# Recognition of a MEKHLA domain by a designed nanobody

A helical tyrosine, surrounded in the starting model by side chains from a nanobody's framework and CDR2, was the most distinctive residue of this binding site. It belonged to the target, a MEKHLA domain-containing protein from Cytophagales. All structures and outcomes described here were computed, not measured.

Target sequence: MQKNIIQHWPGENIIRHSRMLIESYREITGIQLFDTNYSDEYLSCLLYHAPFVVVSHGIEADPVFNYGNLTAQQLWHIDWEQFTTMPSRLSAEPERAEDRQRLLDEAATHGFISNYTGIRISSKGQRFKIEQVLLWNLKNNSGEKIGQAALFRNWTNVK

Starting nanobody (VHH): EVQLVESGGGLVQPGRSLTLSCAASGFTFEIIAEGWYRQAPGKQRELVAAILGDETFYADSVKGRFTISRDNAKNSIYLQMNSLRPEDTALYYCARLYYPDGLIYEVWGQGTQVTVSS

Co-folded model of the target and the binder:
């Protein structure tokens, strides 16, 4: 495995972003992913190596991923640099209308989406179904939305 | 049931070395991290060293002095502690973070005491 793509998180921005992902997940779900007594550097390593997918993107008009942990990179068959230059729309098939309506209803009720299902496409064209996906907004210290994150534990290849 | 048993602690003089061992028993789940933690009297427990996949992490206070390693055949991890200092005195625990069912769980050993004193 090449270390120049998966080297430890030397950048303060990624360490801070990882902390925000972990904390915002706890705020939405009540679930503490990792012990908060760990250093931010170690927490960023734990999130990166977690056996579930965590991804996020910003709020620009055509959002590009700004985070994808190792499991996400393996699932999409791309490295960090490729992942963080990919528009998030290019990884997904169009949603069905009933699924879209369910998402809108859940978002209006709860402020997040806790049971999203969809089809994603890896860089090699492999389709996979993701299930029980949590989607939530990321906010800065002022409470302003700065992006959106997803976490999911379940996926299956689809032909 | 997963159990962790530490060994190798003791009383040593400053500048000497110790090797701690942690043997795991029970069924195997997907492991996120395994490593060593320590707690000195009156202080919070702190991470010392961990293995995450094929990478290692060390606390700044032990970098260059301590080395973590894994022997998969023995289902064990080790902590080689060189150039020991009095501030390394603590109860040392091994722990695993694992993922059996969609949630992350921690399992902890009972600890082994390391005392560094002249």
């Amino acid at each position: 495995m090449q270390k120049n793509i998966i080297q430890h998180w030397p950048g303060e921005n990624i360490i801070r972003h990882s902390r925000m992902l972990i904390e915002s997940y706890r705020e939405i779900t009540g679930i503490q992913l990792f012990d908060t007594n760990y250093s931010d550097e170690y927490l960023s390593c734990l999130l990166y190596h977690a056996p579930f997918v965590v991804v996020s993107h910003g709020i620009e008009a055509d959002p590009v991923f700004n985070y994808g942990n190792l499991t996400a990179q393996q699932l999409w068959h791309i490295d960090w640099e490729q992942f963080t230059t990919m528009p998030s729309r290019l990884s997904a098939e169009p949603e069905r209308a009933e699924d879209r309506q369910r998402l809108l209803d859940e978002a209006a009720t709860h402020g997040f989406i806790s049971n999203y299902t969809g089809i994603r496409i890896s860089s090699k064209g492999q389709r996979f179904k993701i299930e029980q996906v949590l989607l939530w907004n990321l906010k800065n210290n002022s409470g302003e939305k700065i992006g959106q994150a997803a976490l999911f534990r379940n996926w299956t290849n689809v032909k | 049931e997963v159990q962790l048993v530490e060994s190798g602690g003791g009383l040593v003089q400053p500048g000497r070395s110790l090797t701690l061992s942690c043997a795991a028993s029970g069924f195997t789940f997907e492991i996120i991290a395994e490593g060593w933690y320590r707690q000195a009297p009156g202080k919070q427990r702190e991470l010392v060293a961990a293995i995450l996949g094929d990478e290692t992490f060390y606390a700044d206070s032990v970098k260059g002095r301590f080395t973590i390693s894994r022997d998969n055949a023995k289902n064990s991890i080790y902590l080689q502690m060189n150039s020991l200092r009095p501030e390394d005195t603590a109860l040392y625990y091994c722990a695993r973070l694992y993922y059996p069912d969609g949630l992350i769980y921690e399992v902890w050993g009972q600890g082994t005491q390391v005392t560094v004193s002249s």

Numbering runs sequentially along each chain and follows no antibody scheme. The tyrosine, Tyr42, formed a helical surface on the target with Glu41, Cys45, Leu46 and His49, while nearby target loops presented Phe34, Tyr38, Pro51, Phe52 and Arg153. Every replacement was made in the binder, and each mutant was built on and compared with the baseline, the best design up to that point.

## 1. p.Leu97Phe + p.Gly102Tyr

Aromatic rings replaced two CDR3 residues: Leu97, which rested against target Tyr38 and Leu46, and Gly102, whose backbone hydrogen-bonded to target Arg153. The predicted effect was much weaker binding, and the baseline stood. No reliable binding geometry emerged. Either ring could have crowded the interface.

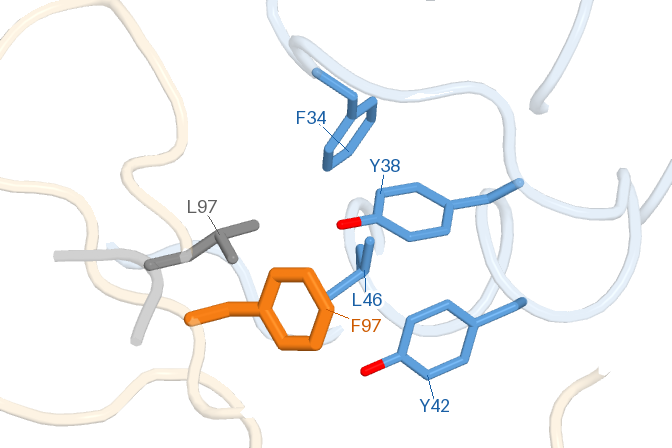
The p.Leu97Phe replacement, with the old side chain gray, the new one orange, and target Phe34, Tyr38, Tyr42 and Leu46 blue. Dashes in these pictures mark polar contacts in a single prediction; a bond that most other predictions lack is treated as absent in the text.

## 2. p.Leu97Trp

Here Leu97 alone was changed, introducing an indole where leucine had met target Tyr38 and Leu46. Computed binding was greatly weakened relative to the baseline. The mutant could not be placed on the target with confidence, which suggested that the position lacked room for so broad and rigid a side chain.

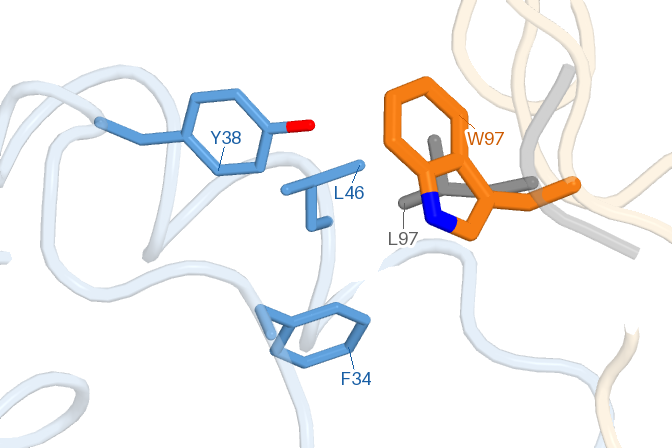
The p.Leu97Trp mutant laid onto the baseline pose, beside target Phe34, Tyr38 and Leu46.

## 3. p.Ile32Pro + p.Ala50Val + p.Glu55Arg

Ile32 of CDR1 had touched target Pro51. In CDR2, Ala50 had met target Tyr42, and Glu55 had hydrogen-bonded to target His49. The combined change was predicted to hurt binding severely and gave no dependable complex. Proline might have distorted CDR1, or valine crowded the tyrosine, but no single cause was isolated.

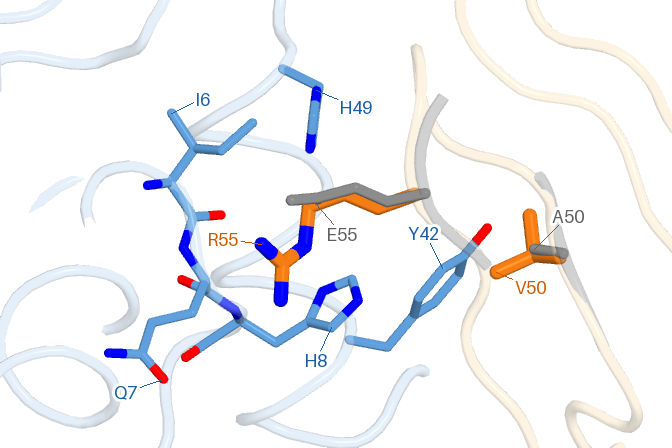
The p.Glu55Arg and p.Ala50Val replacements laid onto the baseline pose, with target Ile6, Gln7, His8, Tyr42 and His49.

## 4. p.Leu52Val

Leu52 of CDR2 lay against target Tyr42, Cys45, Leu46 and His49. Shortening it gave a predicted affinity gain, and this mutant became the baseline.

Valine kept the same partners. Binder Glu55 lost its hydrogen bond to target His49 and settled against Cys45, while binder Glu106 no longer lay close to the like-charged target Asp35. The more compact side chain probably allowed a better seating on the helix.

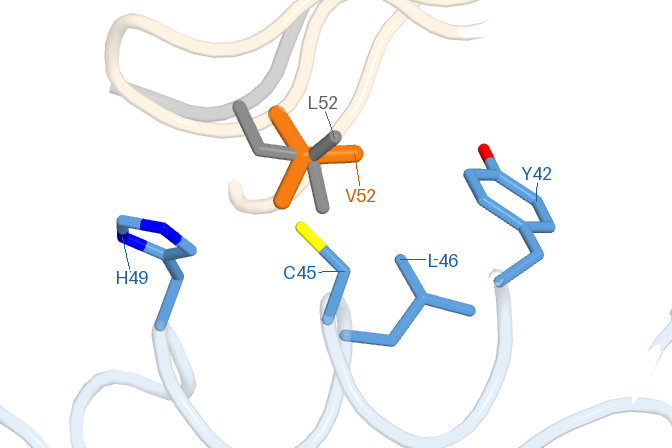
The p.Leu52Val replacement among target Tyr42, Cys45, Leu46 and His49.

## 5. p.Ile104Val

Ile104 of CDR3 contacted target Phe34 and Phe52. Removing one methyl group essentially left predicted binding as it was, and isoleucine was retained. Valine reached only Phe34, but binder Glu30 and Leu103 now met target Pro51 and Ile31, respectively, and binder Glu106 again approached target Asp35. These gains and losses may have cancelled.

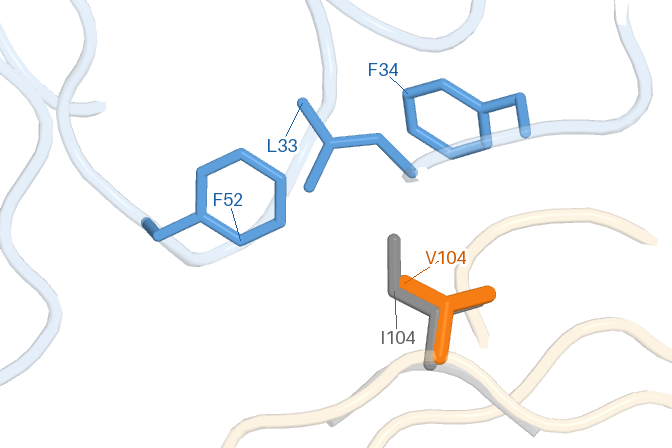
The p.Ile104Val replacement with target Leu33, Phe34 and Phe52.

## 6. p.Asp54Gly + p.Leu97Val

Asp54 of CDR2 had no persistent partner, while Leu97 in this baseline touched target Leu46. The computed effect was far weaker binding, with no well-defined orientation on the target. Valine may have fitted position 97 poorly, or glycine may have made CDR2 too flexible.

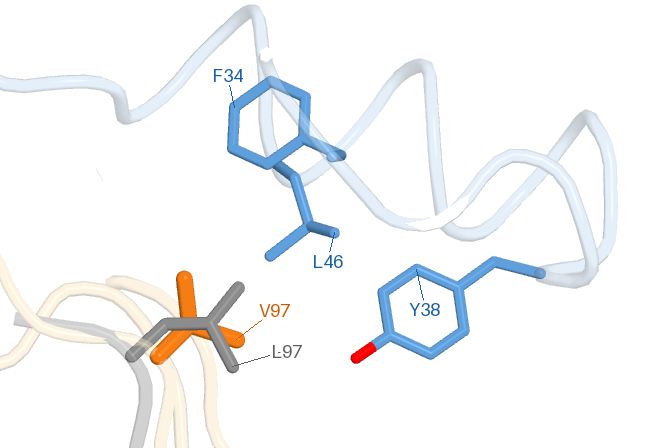
The p.Leu97Val replacement with target Phe34, Tyr38 and Leu46.

## 7. p.Leu103Tyr

Leu103 of CDR3 made no consistent contact with the target. With tyrosine there, modelled binding was about unchanged relative to the baseline, which was kept. The ring reached target Ile31, but this peripheral contact apparently added little.

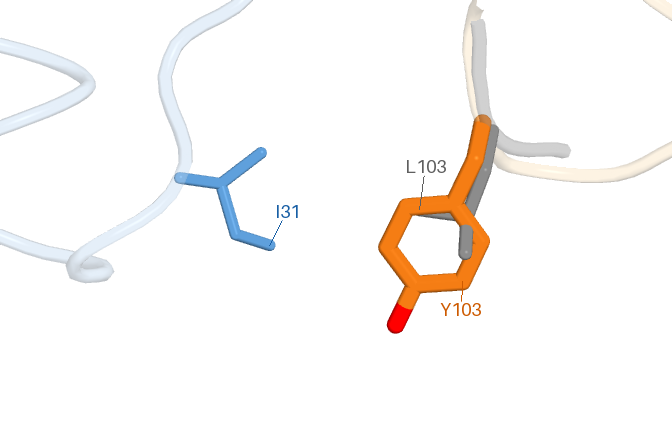
The p.Leu103Tyr replacement beside target Ile31.

## 8. p.Ala33Phe + p.Tyr99Phe + p.Ile104Val

Ala33 of CDR1 grazed target Tyr42 and Leu46. In CDR3, Tyr99 lay against target Pro51, Phe52 and Arg153, and Ile104 against Phe34 and Phe52. The change hurt predicted binding badly and left the bound arrangement uncertain. Since p.Ile104Val alone had been neutral, the bulk at position 33 or the missing hydroxyl at 99 seemed the likelier cause.

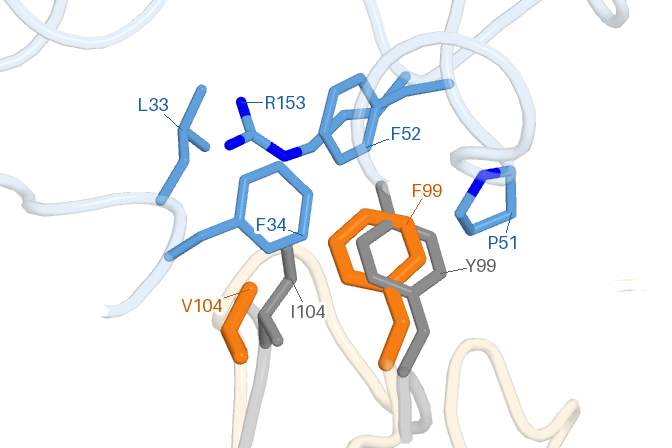
The p.Ile104Val and p.Tyr99Phe replacements laid onto the baseline pose, with target Leu33, Phe34, Pro51, Phe52 and Arg153.

## 9. p.Glu55Lys + p.Leu97Glu + p.Ile104Glu

This mutant reversed the charge of Glu55, which touched target Cys45, and put carboxylates at Leu97 and Ile104, which between them covered target Leu46, Phe34 and Phe52. It showed a large loss of predicted affinity and no credible complex. Burying charges against nonpolar side chains strips them of water without compensation, a plausible explanation here.

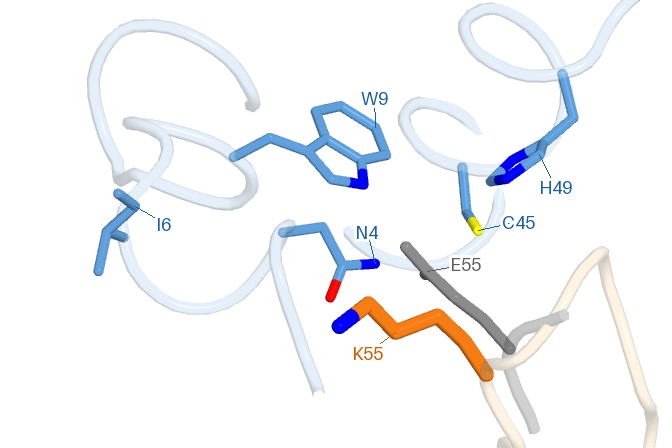
The p.Glu55Lys replacement with target Asn4, Ile6, Trp9, Cys45 and His49.

## 10. p.Ile32Leu + p.Glu55Arg

Binder Ile32 had rested on target Pro51, and Glu55 on target Cys45. Replacing both boosted predicted binding, and the pair entered the baseline.

The nanobody shifted on the target. Leu32 now met target Phe34, Leu46 and His49, while Arg55 only brushed target Trp9, Pro10 and Cys45. Binder Ile104 gained target Pro51, but Val52 left target Leu46, Tyr99 left target Phe52, and Gly102 lost its hydrogen bond to target Arg153. Leucine branches farther from the backbone than isoleucine, which may have suited the helical surface, although its contribution was not separated from that of arginine.

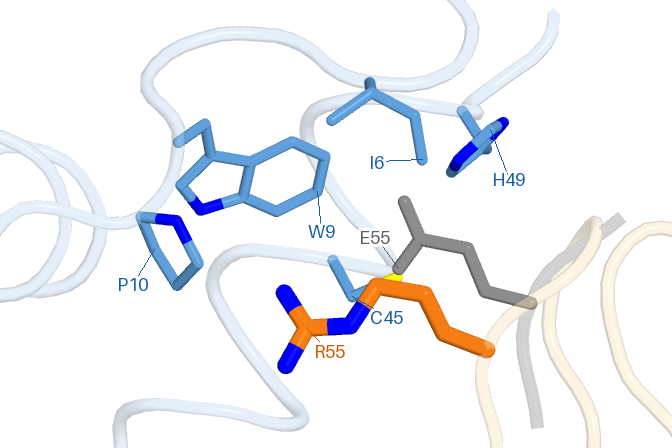
The p.Glu55Arg replacement with target Ile6, Trp9, Pro10, Cys45 and His49.

## 11. p.Gly53Leu

Gly53 of CDR2 lay just within reach of target His49. The predicted effect of leucine was binding neither stronger nor weaker, so glycine stayed. The new side chain did lie against the histidine, but any benefit may have been offset by the loss of glycine's backbone freedom.

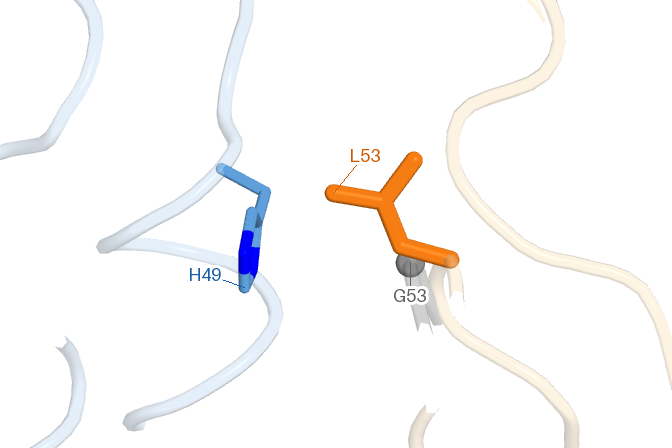
The p.Gly53Leu replacement beside target His49.

## 12. p.Val52Leu

Binder Val52, now touching target Tyr42, Cys45 and His49, was returned to leucine. Computed binding was weakened relative to the baseline. Leucine gained target Leu46 but gave up Tyr42. As in mutant 4, the compact valine appeared to fit this helix better.

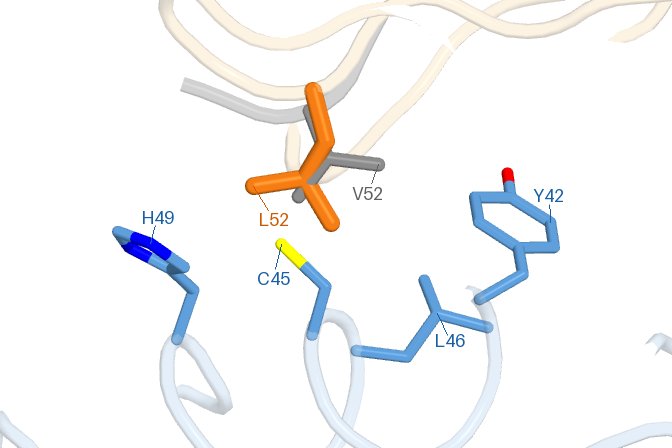
The p.Val52Leu replacement among target Tyr42, Cys45, Leu46 and His49.

## 13. p.Val52Ile + p.Phe57His + p.Tyr99Ile

In CDR2, Val52 and Phe57 shared target Tyr42 and Cys45, the former also reaching His49 and the latter Glu41. Binder Tyr99 covered target Pro51. The change was predicted to hurt binding greatly, and no trustworthy placement was found. A more polar ring at 57 or the loss of the ring at 99 could have contributed, as could isoleucine at 52.

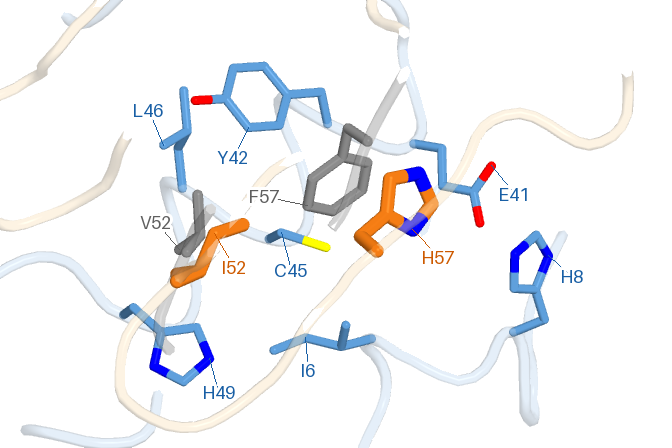
The p.Val52Ile and p.Phe57His replacements with target residues including Glu41, Tyr42, Cys45, Leu46 and His49.

## 14. p.Leu32Val + p.Val52Ile

Binder Leu32 had engaged target Phe34, Leu46 and His49, and Val52 target Tyr42, Cys45 and His49. The mutant showed a steep loss of predicted affinity.

Val32 touched only target Pro51, while Ile52 added target Leu46. Binder Tyr99 regained target Phe52, Gly102 again bonded to target Arg153, and Ile104 left target Pro51. This resembled the interface before mutant 10, suggesting that Leu32 had sustained the newer arrangement, though Ile52 could also have been responsible.

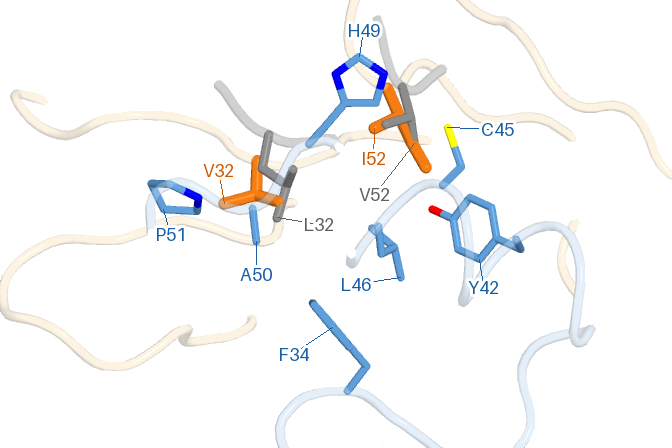
The p.Val52Ile and p.Leu32Val replacements with target residues including Phe34, Tyr42, Leu46, His49 and Pro51.

## 15. p.Val52Leu + p.Gly102Asn + p.Leu103Tyr

Binder Val52 sat against target Tyr42, Cys45 and His49. In CDR3, Gly102 made glancing contact with target Pro51 and Arg153, and Leu103 with Arg153 alone. Together the replacements boosted modelled binding, and all three entered the baseline.

Asn102 hydrogen-bonded to the backbone of target Arg153 and lay against that residue and Trp155, while Tyr103 also covered the arginine. Leu52 again exchanged target Tyr42 for Leu46, and Leu32 lost target Phe34. Because p.Val52Leu alone had been unfavorable, the gain probably came from one or both CDR3 replacements.

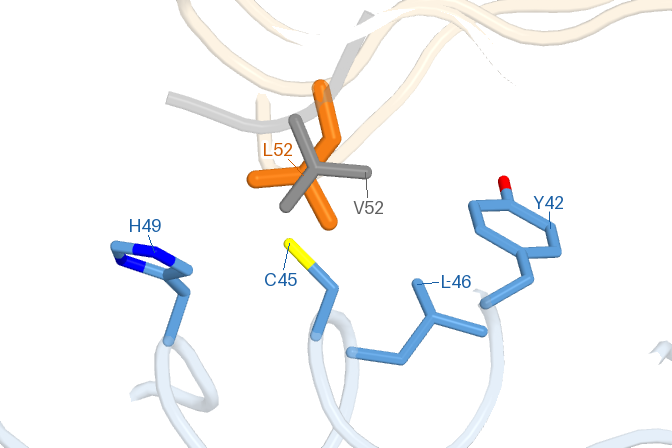
The p.Val52Leu replacement with target Tyr42, Cys45, Leu46 and His49.

## 16. p.Leu32Ile + p.Tyr103Asn

Binder Leu32 had pressed against target Leu46 and His49, and Tyr103 against target Arg153. The computed effect was much weaker binding. Ile32 merely skimmed target Leu46, His49, Ala50 and Pro51, and Asn103 formed a hydrogen bond to the arginine. That bond apparently could not repay the looser packing at the two positions.

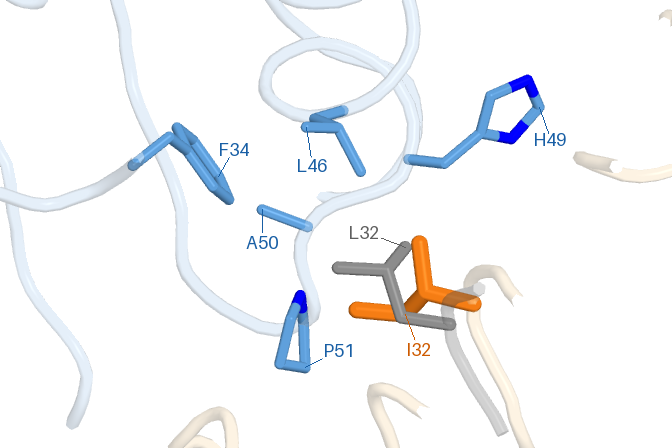
The p.Leu32Ile replacement with target Phe34, Leu46, His49, Ala50 and Pro51.

## 17. p.Asn102Glu + p.Tyr103Ala + p.Ile104Phe

Along CDR3, Asn102 had held target Arg153 and Trp155, Tyr103 had touched the same arginine, and Ile104 had met target Phe34, Pro51 and Phe52. Predicted binding was sharply weakened relative to the baseline.

Glu102 touched Arg153 without the hydrogen bond, and Ala103 found no lasting partner. The nanobody moved, bringing Phe104 onto target Leu33, Phe34, Asp35 and Tyr38, and Tyr99 onto target Leu33 and Phe34, with a hydrogen bond to the Leu33 backbone. Target Tyr38 lost its hydrogen bond to framework Tyr37 and its contact with framework Leu47. The new contacts seemed a poor exchange for these anchors.

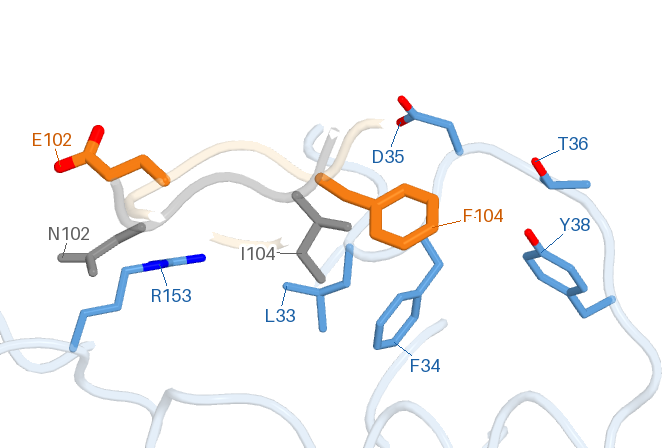
The p.Ile104Phe and p.Asn102Glu replacements, with the old binder laid onto the new pose, near target Leu33, Phe34, Asp35, Tyr38 and Arg153.

## 18. p.Ala33Val

Ala33 of CDR1 lightly touched target Tyr42 and Leu46. The change to valine hurt predicted binding, and alanine was retained. Valine made fuller contact with both residues, so the contacts alone did not explain the loss. Its branched side chain may have strained an already close fit.

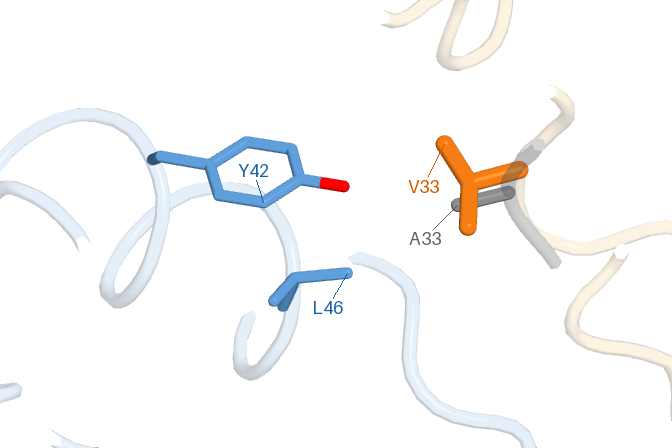
The p.Ala33Val replacement beside target Tyr42 and Leu46.

## The resulting design and the target's preferences

Mutant 15 was the best design overall, with a confidently modelled interface and far better predicted binding than the starting nanobody. Position 52 had returned to leucine, so the net change was p.Ile32Leu + p.Glu55Arg + p.Gly102Asn + p.Leu103Tyr.

Final sequence: EVQLVESGGGLVQPGRSLTLSCAASGFTFEILAEGWYRQAPGKQRELVAAILGDRTFYADSVKGRFTISRDNAKNSIYLQMNSLRPEDTALYYCARLYYPDNYIYEVWGQGTQVTVSS

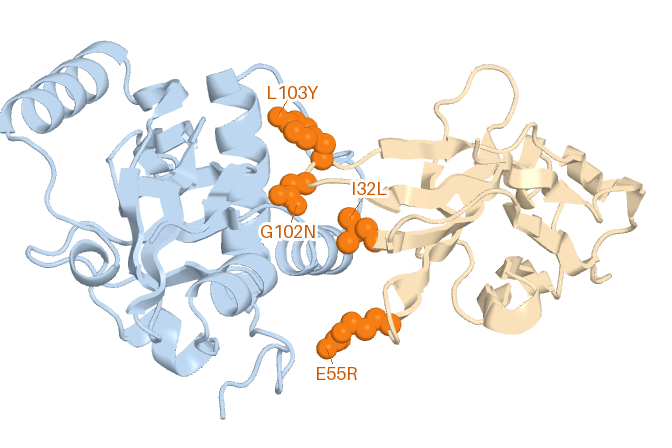
The final complex, with the target pale blue, the binder pale orange, and side chains that differ from the start as orange spheres.

On the target helix, the predictions favored closely fitted nonpolar side chains. Designs with leucine at binder position 32, against target Leu46 and His49, outperformed those with isoleucine or valine, though other replacements always accompanied the change. Alanine was preferred at 33. Valine beat leucine at 52 in both direct comparisons but was never tried with the final CDR3. Binder Tyr37, Leu47, Ala50 and Phe57 together covered target Tyr38 and Tyr42, and Arg55 lay against target Trp9, although none was tested alone.

In CDR3, the predictions favored retaining Leu97 and Tyr99, pairing Asn102 with Tyr103 at target Arg153 and Trp155, and keeping an aliphatic residue at 104 against target Phe34, Pro51 and Phe52. They disfavored tryptophan at 97, added bulk at 33, and combinations that put charges at 97 and 104 or removed the ring from 103. Extra contacts alone were no guarantee of stronger predicted binding.